Client: How does a small protein grip a surface where greasy methionine and valine side chains sit right beside charged ones? That is the problem at this mostly helical site on TacpC, a protein from Gammaproteobacteria.

The target sequence is: MNTVANIERSQVQRVVFDCIRQVIPTLQDHTFKQGESLAALGVNSMERVEVIVDILAALSLRMPMTETMPATNIDELIGLLHDRLNCS

The starting 68-residue minibinder is: FEFGLDELIRELERRFGPVPDESKRRFARLFARLAVAGPEAARRIEAEILQLMYDVRLAGKQRAAANQ

Predicted complex (target, then binder):
């Protein structure tokens, strides 16, 4: 069973969703589906930068914002961040 | 990219507070490169613009936290 060790993917997901909802209040009650992207949800580049700043701060990750760019949707972003937290 | 240079600076200052003159010069250089870039170079330059926006936002948050 779980021991005290790594950040779970679900914890990363919770942080990501909370940051998105905080920056974009119209998404407060949105249920995020697999394959959704910030762009498709109407999030512009300014809002995206604000979201990413908040996420990286909340996860205490020191990585260039441009290294989040390969993620094409929110689920891929969660996986990328989870990998950075646990594989380094 | 959704913004022109002047619009981007205005929106950054509106949302995140004063943008340093050095950062404004960096944005101007990136937009000048973007104006003549091919498709692959344009993607890289846009990523650099997003990174600079992130850096400006992060610096602004750090200044606000440090002020009393």
């Amino acid at each position: 069973m779980n021991t005290v060790a790594n950040i779970e993917r679900s914890q990363v997901q919770r942080v990501v969703f909370d940051c998105i909802r905080q920056v974009i209040p119209t998404l407060q009650d949105h249920t995020f589906k697999q394959g959704e992207s910030l762009a498709a949800l109407g999030v512009n580049s300014m809002e995206r930068v604000e979201v990413i700043v908040d996420i990286l701060a909340a996860l205490s990750l020191r990585m260039p914002m441009t290294e989040t760019m390969p993620a094409t949707n929110i689920d891929e972003l969660i996986g990328l961040l989870h990998d950075r937290l646990n594989c380094s | 990219f959704e913004f022109g240079l002047d619009e981007l600076i205005r929106e950054l200052e509106r949302r995140f507070g004063p943008v340093p003159d050095e950062s404004k010069r960096r944005f101007a250089r990136l937009f000048a490169r973007l104006a003549v870039a091919g498709p692959e170079a344009a993607r890289r330059i846009e990523a650099e613009i997003l990174q600079l926006m992130y850096d400006v936002r992060l610096a602004g948050k750090q200044r606000a936290a440090a002020n009393q």

Consultant: It has to cover the nonpolar surface without stranding the charges. Initially, the binder's N-terminal loop and first helix meet target Ser45, Met46 and Glu50, while its third helix spans a patch including target Val49, Val53 and Met65. Every structure here is modeled, and every verdict on binding is a prediction drawn from the modeled interface, not a measurement.

Client: What happens with E11S and F16G in the first helix?

Consultant: Predicted binding is weaker, so the start remains the current lead. Ser11 makes a hydrogen bond to target Glu50, but glycine gives up Phe16's contacts with target Met46 and Glu50. The binder shifts, and its Leu12 and Arg15 also leave that methionine. Lost nonpolar cover may be the cost.

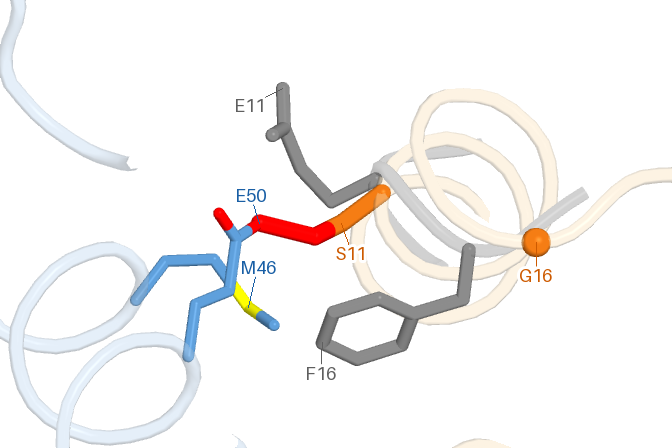
E11S and F16G near target Met46 and Glu50, with the old binder laid onto the new pose, old side chains gray, new ones orange and target residues blue. Each close-up shows one of several predicted models, with close polar atoms joined by dashes; the text counts only contacts that most of the models share.

Client: And F1M with F16Y?

Consultant: That pair is computed to be strongly unfavorable, with no reliable placement of the binder. In the current lead, Phe1 in the loop touches target Ser45, and Phe16 lies against target Met46. A hydroxyl may suit that greasy contact poorly, but either swap could be responsible.

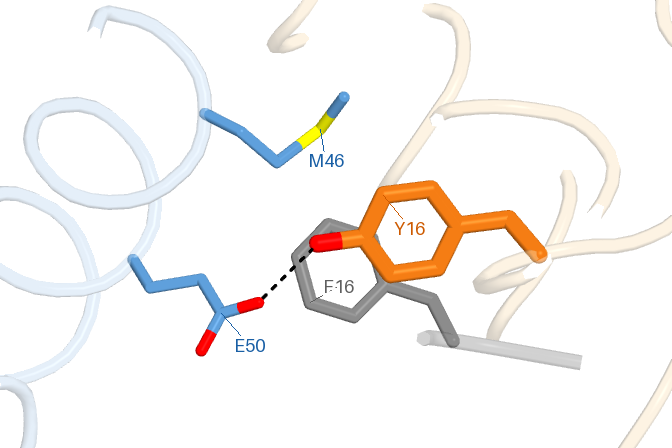
F16Y beside target Met46 and Glu50.

Client: What about F1Y with Y54L?

Consultant: Predicted binding is much weaker, and the pose is uncertain. Binder Tyr54, in the third helix, normally covers target Ile52, Val53, Leu56 and Met65. Leucine may be too small for that patch, though the loop swap confounds the comparison.

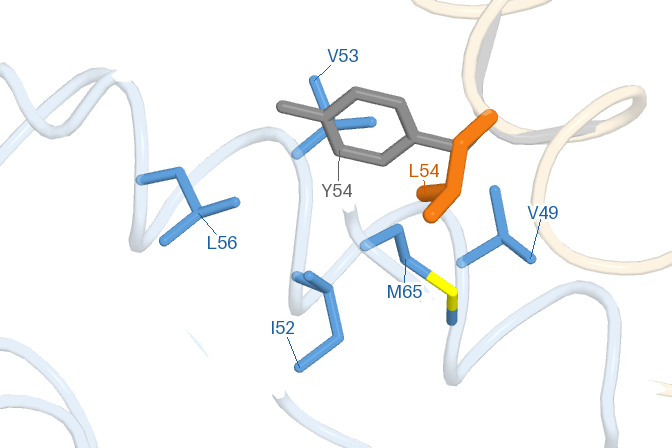
Y54L laid onto the earlier pose, with target Val49, Ile52, Val53, Leu56 and Met65.

Client: How do Y54F and R57Q fare in the third helix?

Consultant: Predicted binding is much stronger, and this mutant becomes the current lead. Phe54 keeps the tyrosine's partners and adds target Val49. Gln57 trades arginine's salt bridge to target Glu50 for backbone hydrogen bonds to target Met46 and Glu50, while binder Lys61 picks up a bridge to that glutamate. Removing a hydroxyl from a greasy patch plausibly helps, but neither swap can take sole credit.

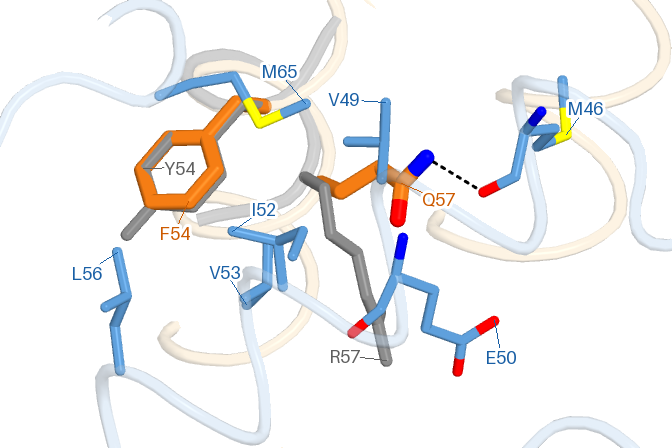
Y54F and R57Q with target Met46, Val49, Glu50, Ile52, Val53, Leu56 and Met65.

Client: What do E2K and E11Y do?

Consultant: Together they are computed to be unfavorable. Tyr11 touches target Met46 and Glu47 and donates a hydrogen bond to target Glu50. In the binder's loop, however, Glu2 bonds to the side chain and backbone of target Ser45, and lysine makes no lasting contact. Lysine cannot accept hydrogen bonds as a carboxylate does, which may outweigh the gains.

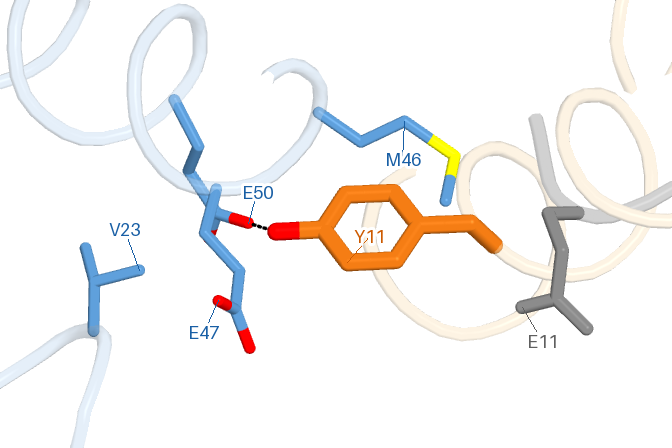
E11Y near target Met46, Glu47 and Glu50.

Client: What about L50R alone, in the third helix?

Consultant: Predicted binding is far weaker, without a dependable pose. Binder Leu50 rests against target Val49 and Met69. Target Arg48 is nearby, so I suspect that a long, positive side chain meets repulsion or crowding.

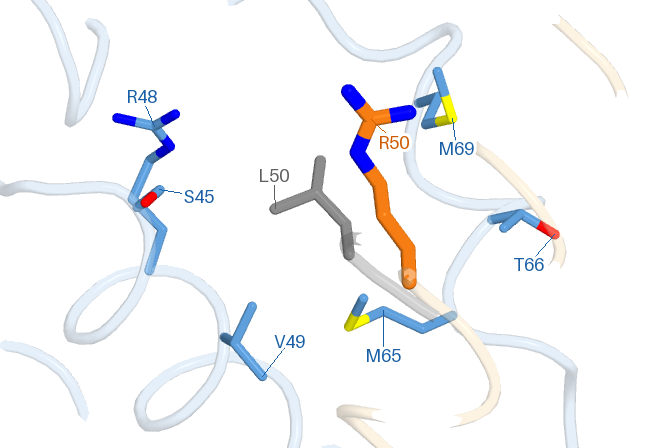
L50R near target Arg48, Val49, Met65 and Met69.

Client: And F3Y with L8K?

Consultant: This mutant is computed to be very unfavorable, and its docking is unresolved. Phe3 in the binder's loop touches target Asn44 and Met46, while Leu8 in the first helix only grazes that methionine. Both swaps bring polarity toward a nonpolar side chain, a possible cause.

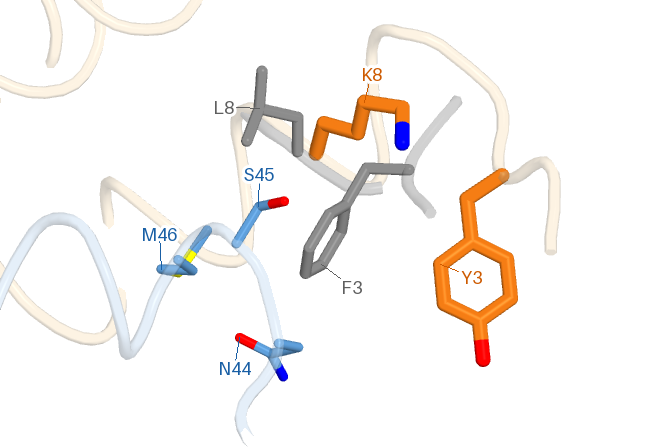
F3Y and L8K laid onto the earlier pose, with target Asn44, Ser45 and Met46.

Client: How about F54W and L58T?

Consultant: Much weaker binding is predicted, with no trustworthy arrangement. Tryptophan may overfill the space that binder Phe54 occupies. One helical turn along, threonine may cover target Val53 less well than Leu58 does. I cannot separate the two effects.

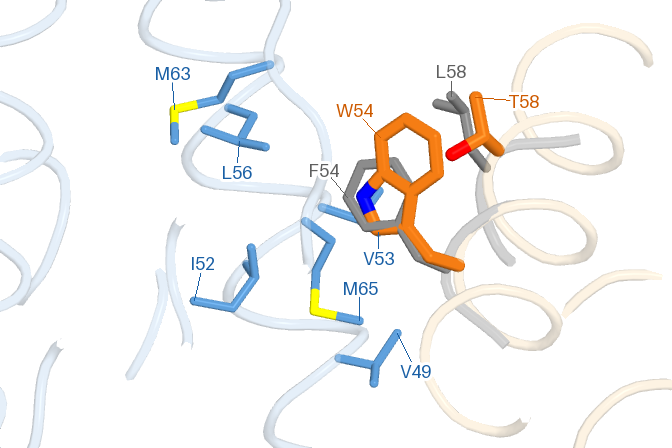
F54W and L58T with target Val49, Ile52, Val53, Leu56 and Met65.

Client: What does K61Y do, late in the third helix?

Consultant: It is computed to be strongly unfavorable. Tyrosine still touches target Val53, but lysine's salt bridges to target Glu50 and Asp54 disappear, along with binder Gln57's backbone hydrogen bonds. That acidic pair appears to want a positive partner.

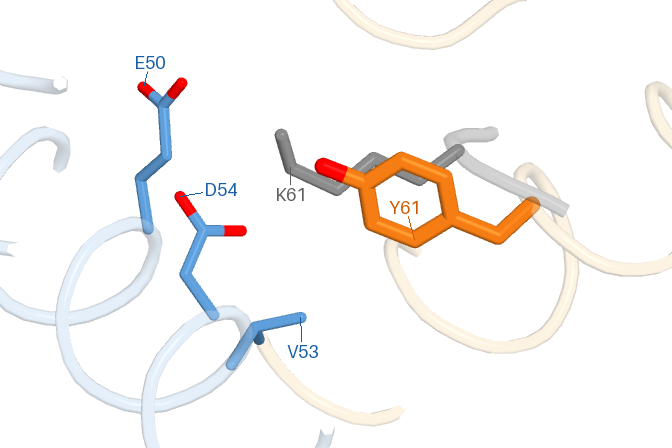
K61Y facing target Glu50, Val53 and Asp54.

Client: And E2L in the loop?

Consultant: Predicted binding is far weaker, and the binder has no settled position. Leucine's side chain cannot reproduce Glu2's hydrogen bonds to target Ser45. As the only swap here, it supports the idea that this polar anchor matters.

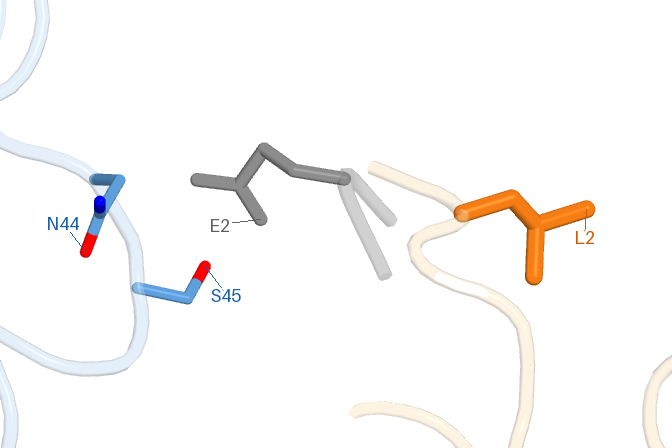
E2L laid onto the earlier pose, beside target Asn44 and Ser45.

Client: What about F1Q with K61R?

Consultant: The combination is computed to be highly unfavorable, leaving the pose in doubt. Arginine keeps the charge that Lys61 offers target Glu50 and Asp54, so charge alone does not explain it. Its different shape could matter, as could losing the Phe1 ring beside target Ser45.

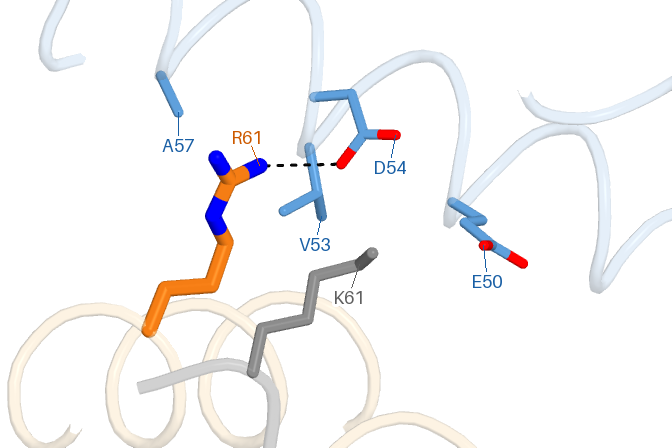
K61R near target Glu50, Val53 and Asp54.

Client: How do R29E and L50D turn out?

Consultant: Predicted binding is stronger, making this the current lead. Binder Asp50 forms a salt bridge with target Arg48, keeps leucine's contact with target Val49 and touches target Met65. Opposite charges pairing would also fit the L50R result. Position 29, in the binder's second helix, has no persistent target contact either way, though an indirect contribution remains possible.

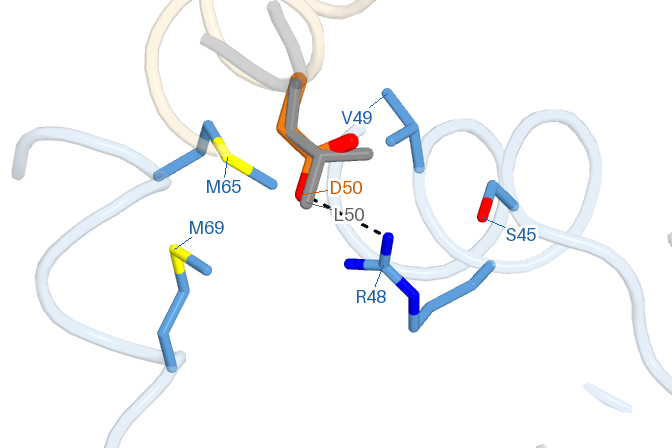
L50D with target Arg48, Val49, Met65 and Met69.

Client: What happens with Q57I?

Consultant: The swap is computed to be favorable and joins the current lead. Isoleucine gives up glutamine's backbone hydrogen bonds, but stays against target Val49 and Glu50 and adds target Val53. Binder Gln51 also regains a hydrogen bond to the backbone of target Thr66. Fitting a hydrocarbon against the valines seems worth more than the bonds surrendered.

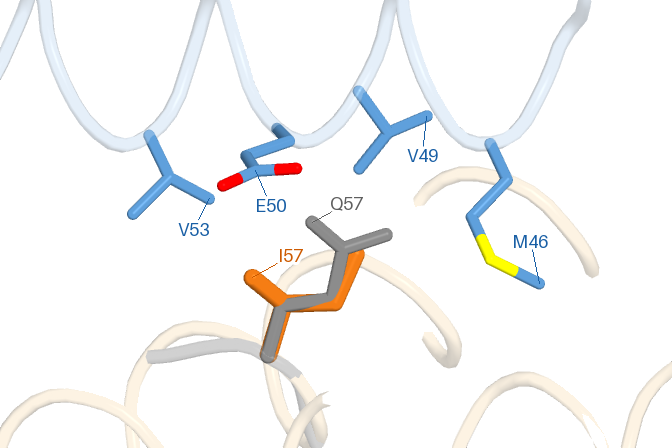
Q57I among target Met46, Val49, Glu50 and Val53.

Client: And L8P with R15A, both in the first helix?

Consultant: Weaker binding is predicted. Alanine removes Arg15's salt bridge to target Glu50, and proline loses Leu8's marginal contact with target Met46. The binder's loop also loses some of its hold on target Asn44 and Ser45. Proline may distort the helix, so the missing bridge need not be the whole cause.

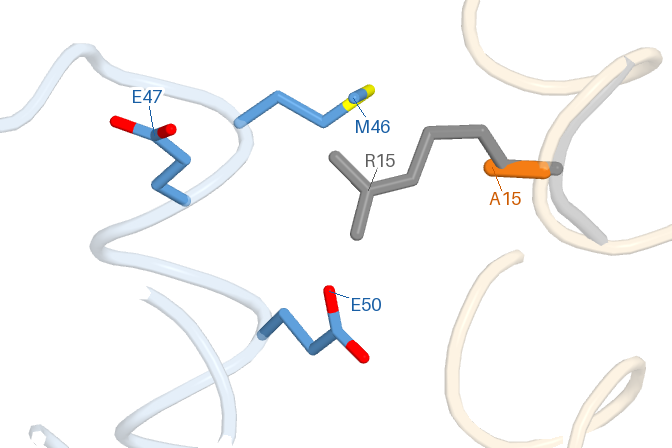
R15A near target Met46, Glu47 and Glu50.

Client: What about I57T?

Consultant: It is computed to be unfavorable. Threonine still meets target Glu50 and Val53, but target Val49 loses contact with binder positions 50, 54 and 57. Threonine branches like isoleucine yet is shorter and more polar, suggesting that nonpolar reach counts here.

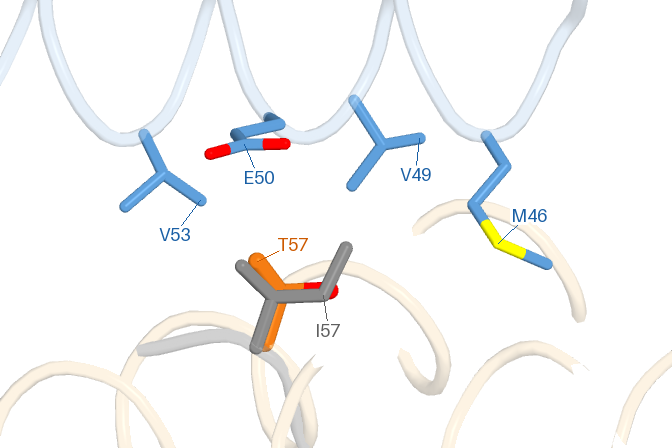
I57T with target Met46, Val49, Glu50 and Val53.

Client: How do M53F and L58N fare in the third helix?

Consultant: Predicted binding is much weaker. Binder Met53 reaches target Ser45, Met46 and Val49, whereas phenylalanine keeps only the valine, and the loop loses contacts too. Asn58 still touches target Val53, but with a polar group. A rigid ring may fit worse than flexible methionine, though both swaps could contribute.

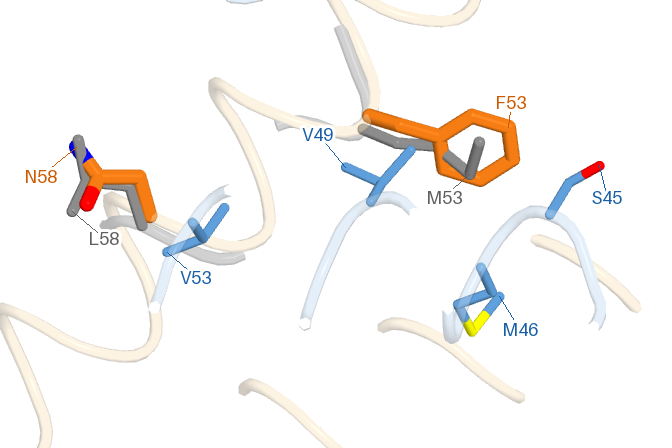
M53F and L58N with target Ser45, Met46, Val49 and Val53.

Client: And F54M with L58M?

Consultant: That mutant is computed to be unfavorable. Binder Met54 retains target Val53 and Met65 but misses target Val49, Ile52 and Leu56, and Met58 only brushes target Val53. Both replacements are nonpolar, so shape seems to matter as well as greasiness.

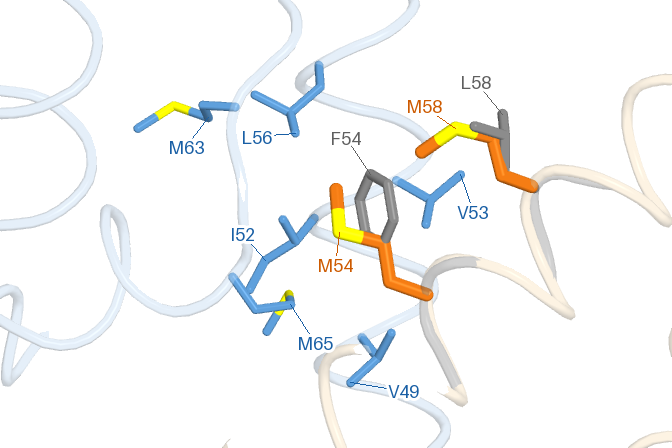
F54M and L58M with target Val49, Ile52, Val53, Leu56 and Met65.

Client: What does R15V do?

Consultant: Predicted binding is far weaker. Valine touches target Met46 but forfeits the salt bridge to target Glu50. The binder shifts, its Asp50 gaining backbone hydrogen bonds to target Met65 and Thr66 while its Glu2 loses those to target Ser45. As with the alanine mutant, this suggests that Arg15 helps hold the loop end of the interface in place.

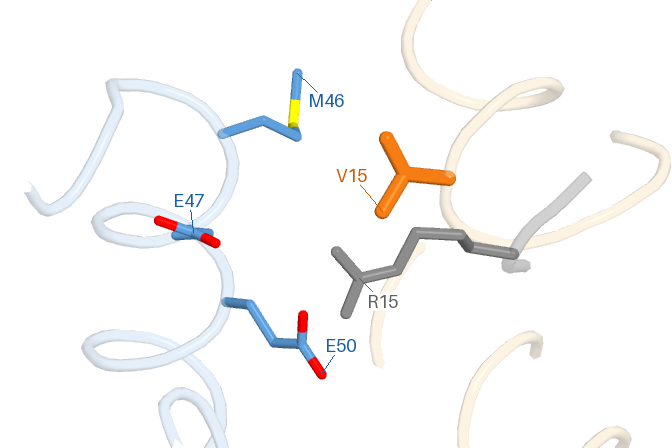
R15V near target Met46, Glu47 and Glu50.

Client: Which design is best overall?

Consultant: The one carrying R29E, L50D, Y54F and R57I, the last reached by way of glutamine. Its modeled interface is confident, and its predicted binding is much stronger than the start's.

Its sequence is: FEFGLDELIRELERRFGPVPDESKRRFAELFARLAVAGPEAARRIEAEIDQLMFDVILAGKQRAAANQ

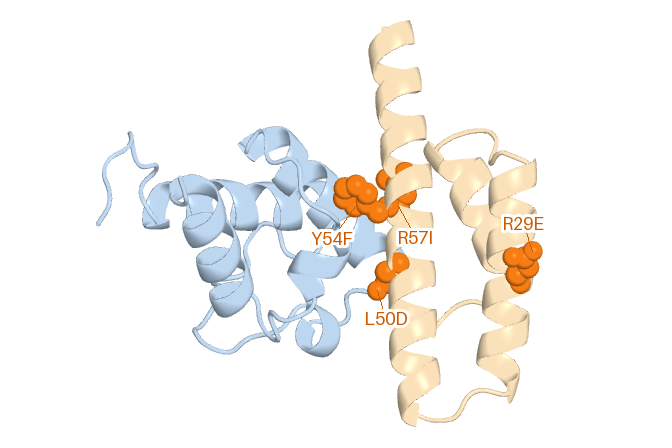
The final complex, with the target pale blue, the binder pale orange and side chains that differ from the start as orange spheres.

Client: So what does this target want from a binder?

Consultant: The predictions favor a closely fitted nonpolar center. Binder Phe54 spans target Val49, Ile52, Val53, Leu56 and Met65, with binder Ile57 and Leu58 alongside. Binder Phe3, Leu12, Phe16 and Met53 surround target Met46.

Around that center, they favor matched polar partners: binder Glu2 for target Ser45, binder Asp50 for target Arg48, binder Arg15 for target Glu50, and binder Lys61 for target Glu50 and Asp54. Binder Gln51 adds hydrogen bonds to the target backbone.

Single swaps argue against leucine at binder position 2, valine at 15, arginine at 50, threonine at 57 and tyrosine at 61. Paired swaps suggest, less firmly, keeping binder Phe1 and avoiding added polarity around target Met46 or a bulkier or nonaromatic replacement for binder Phe54.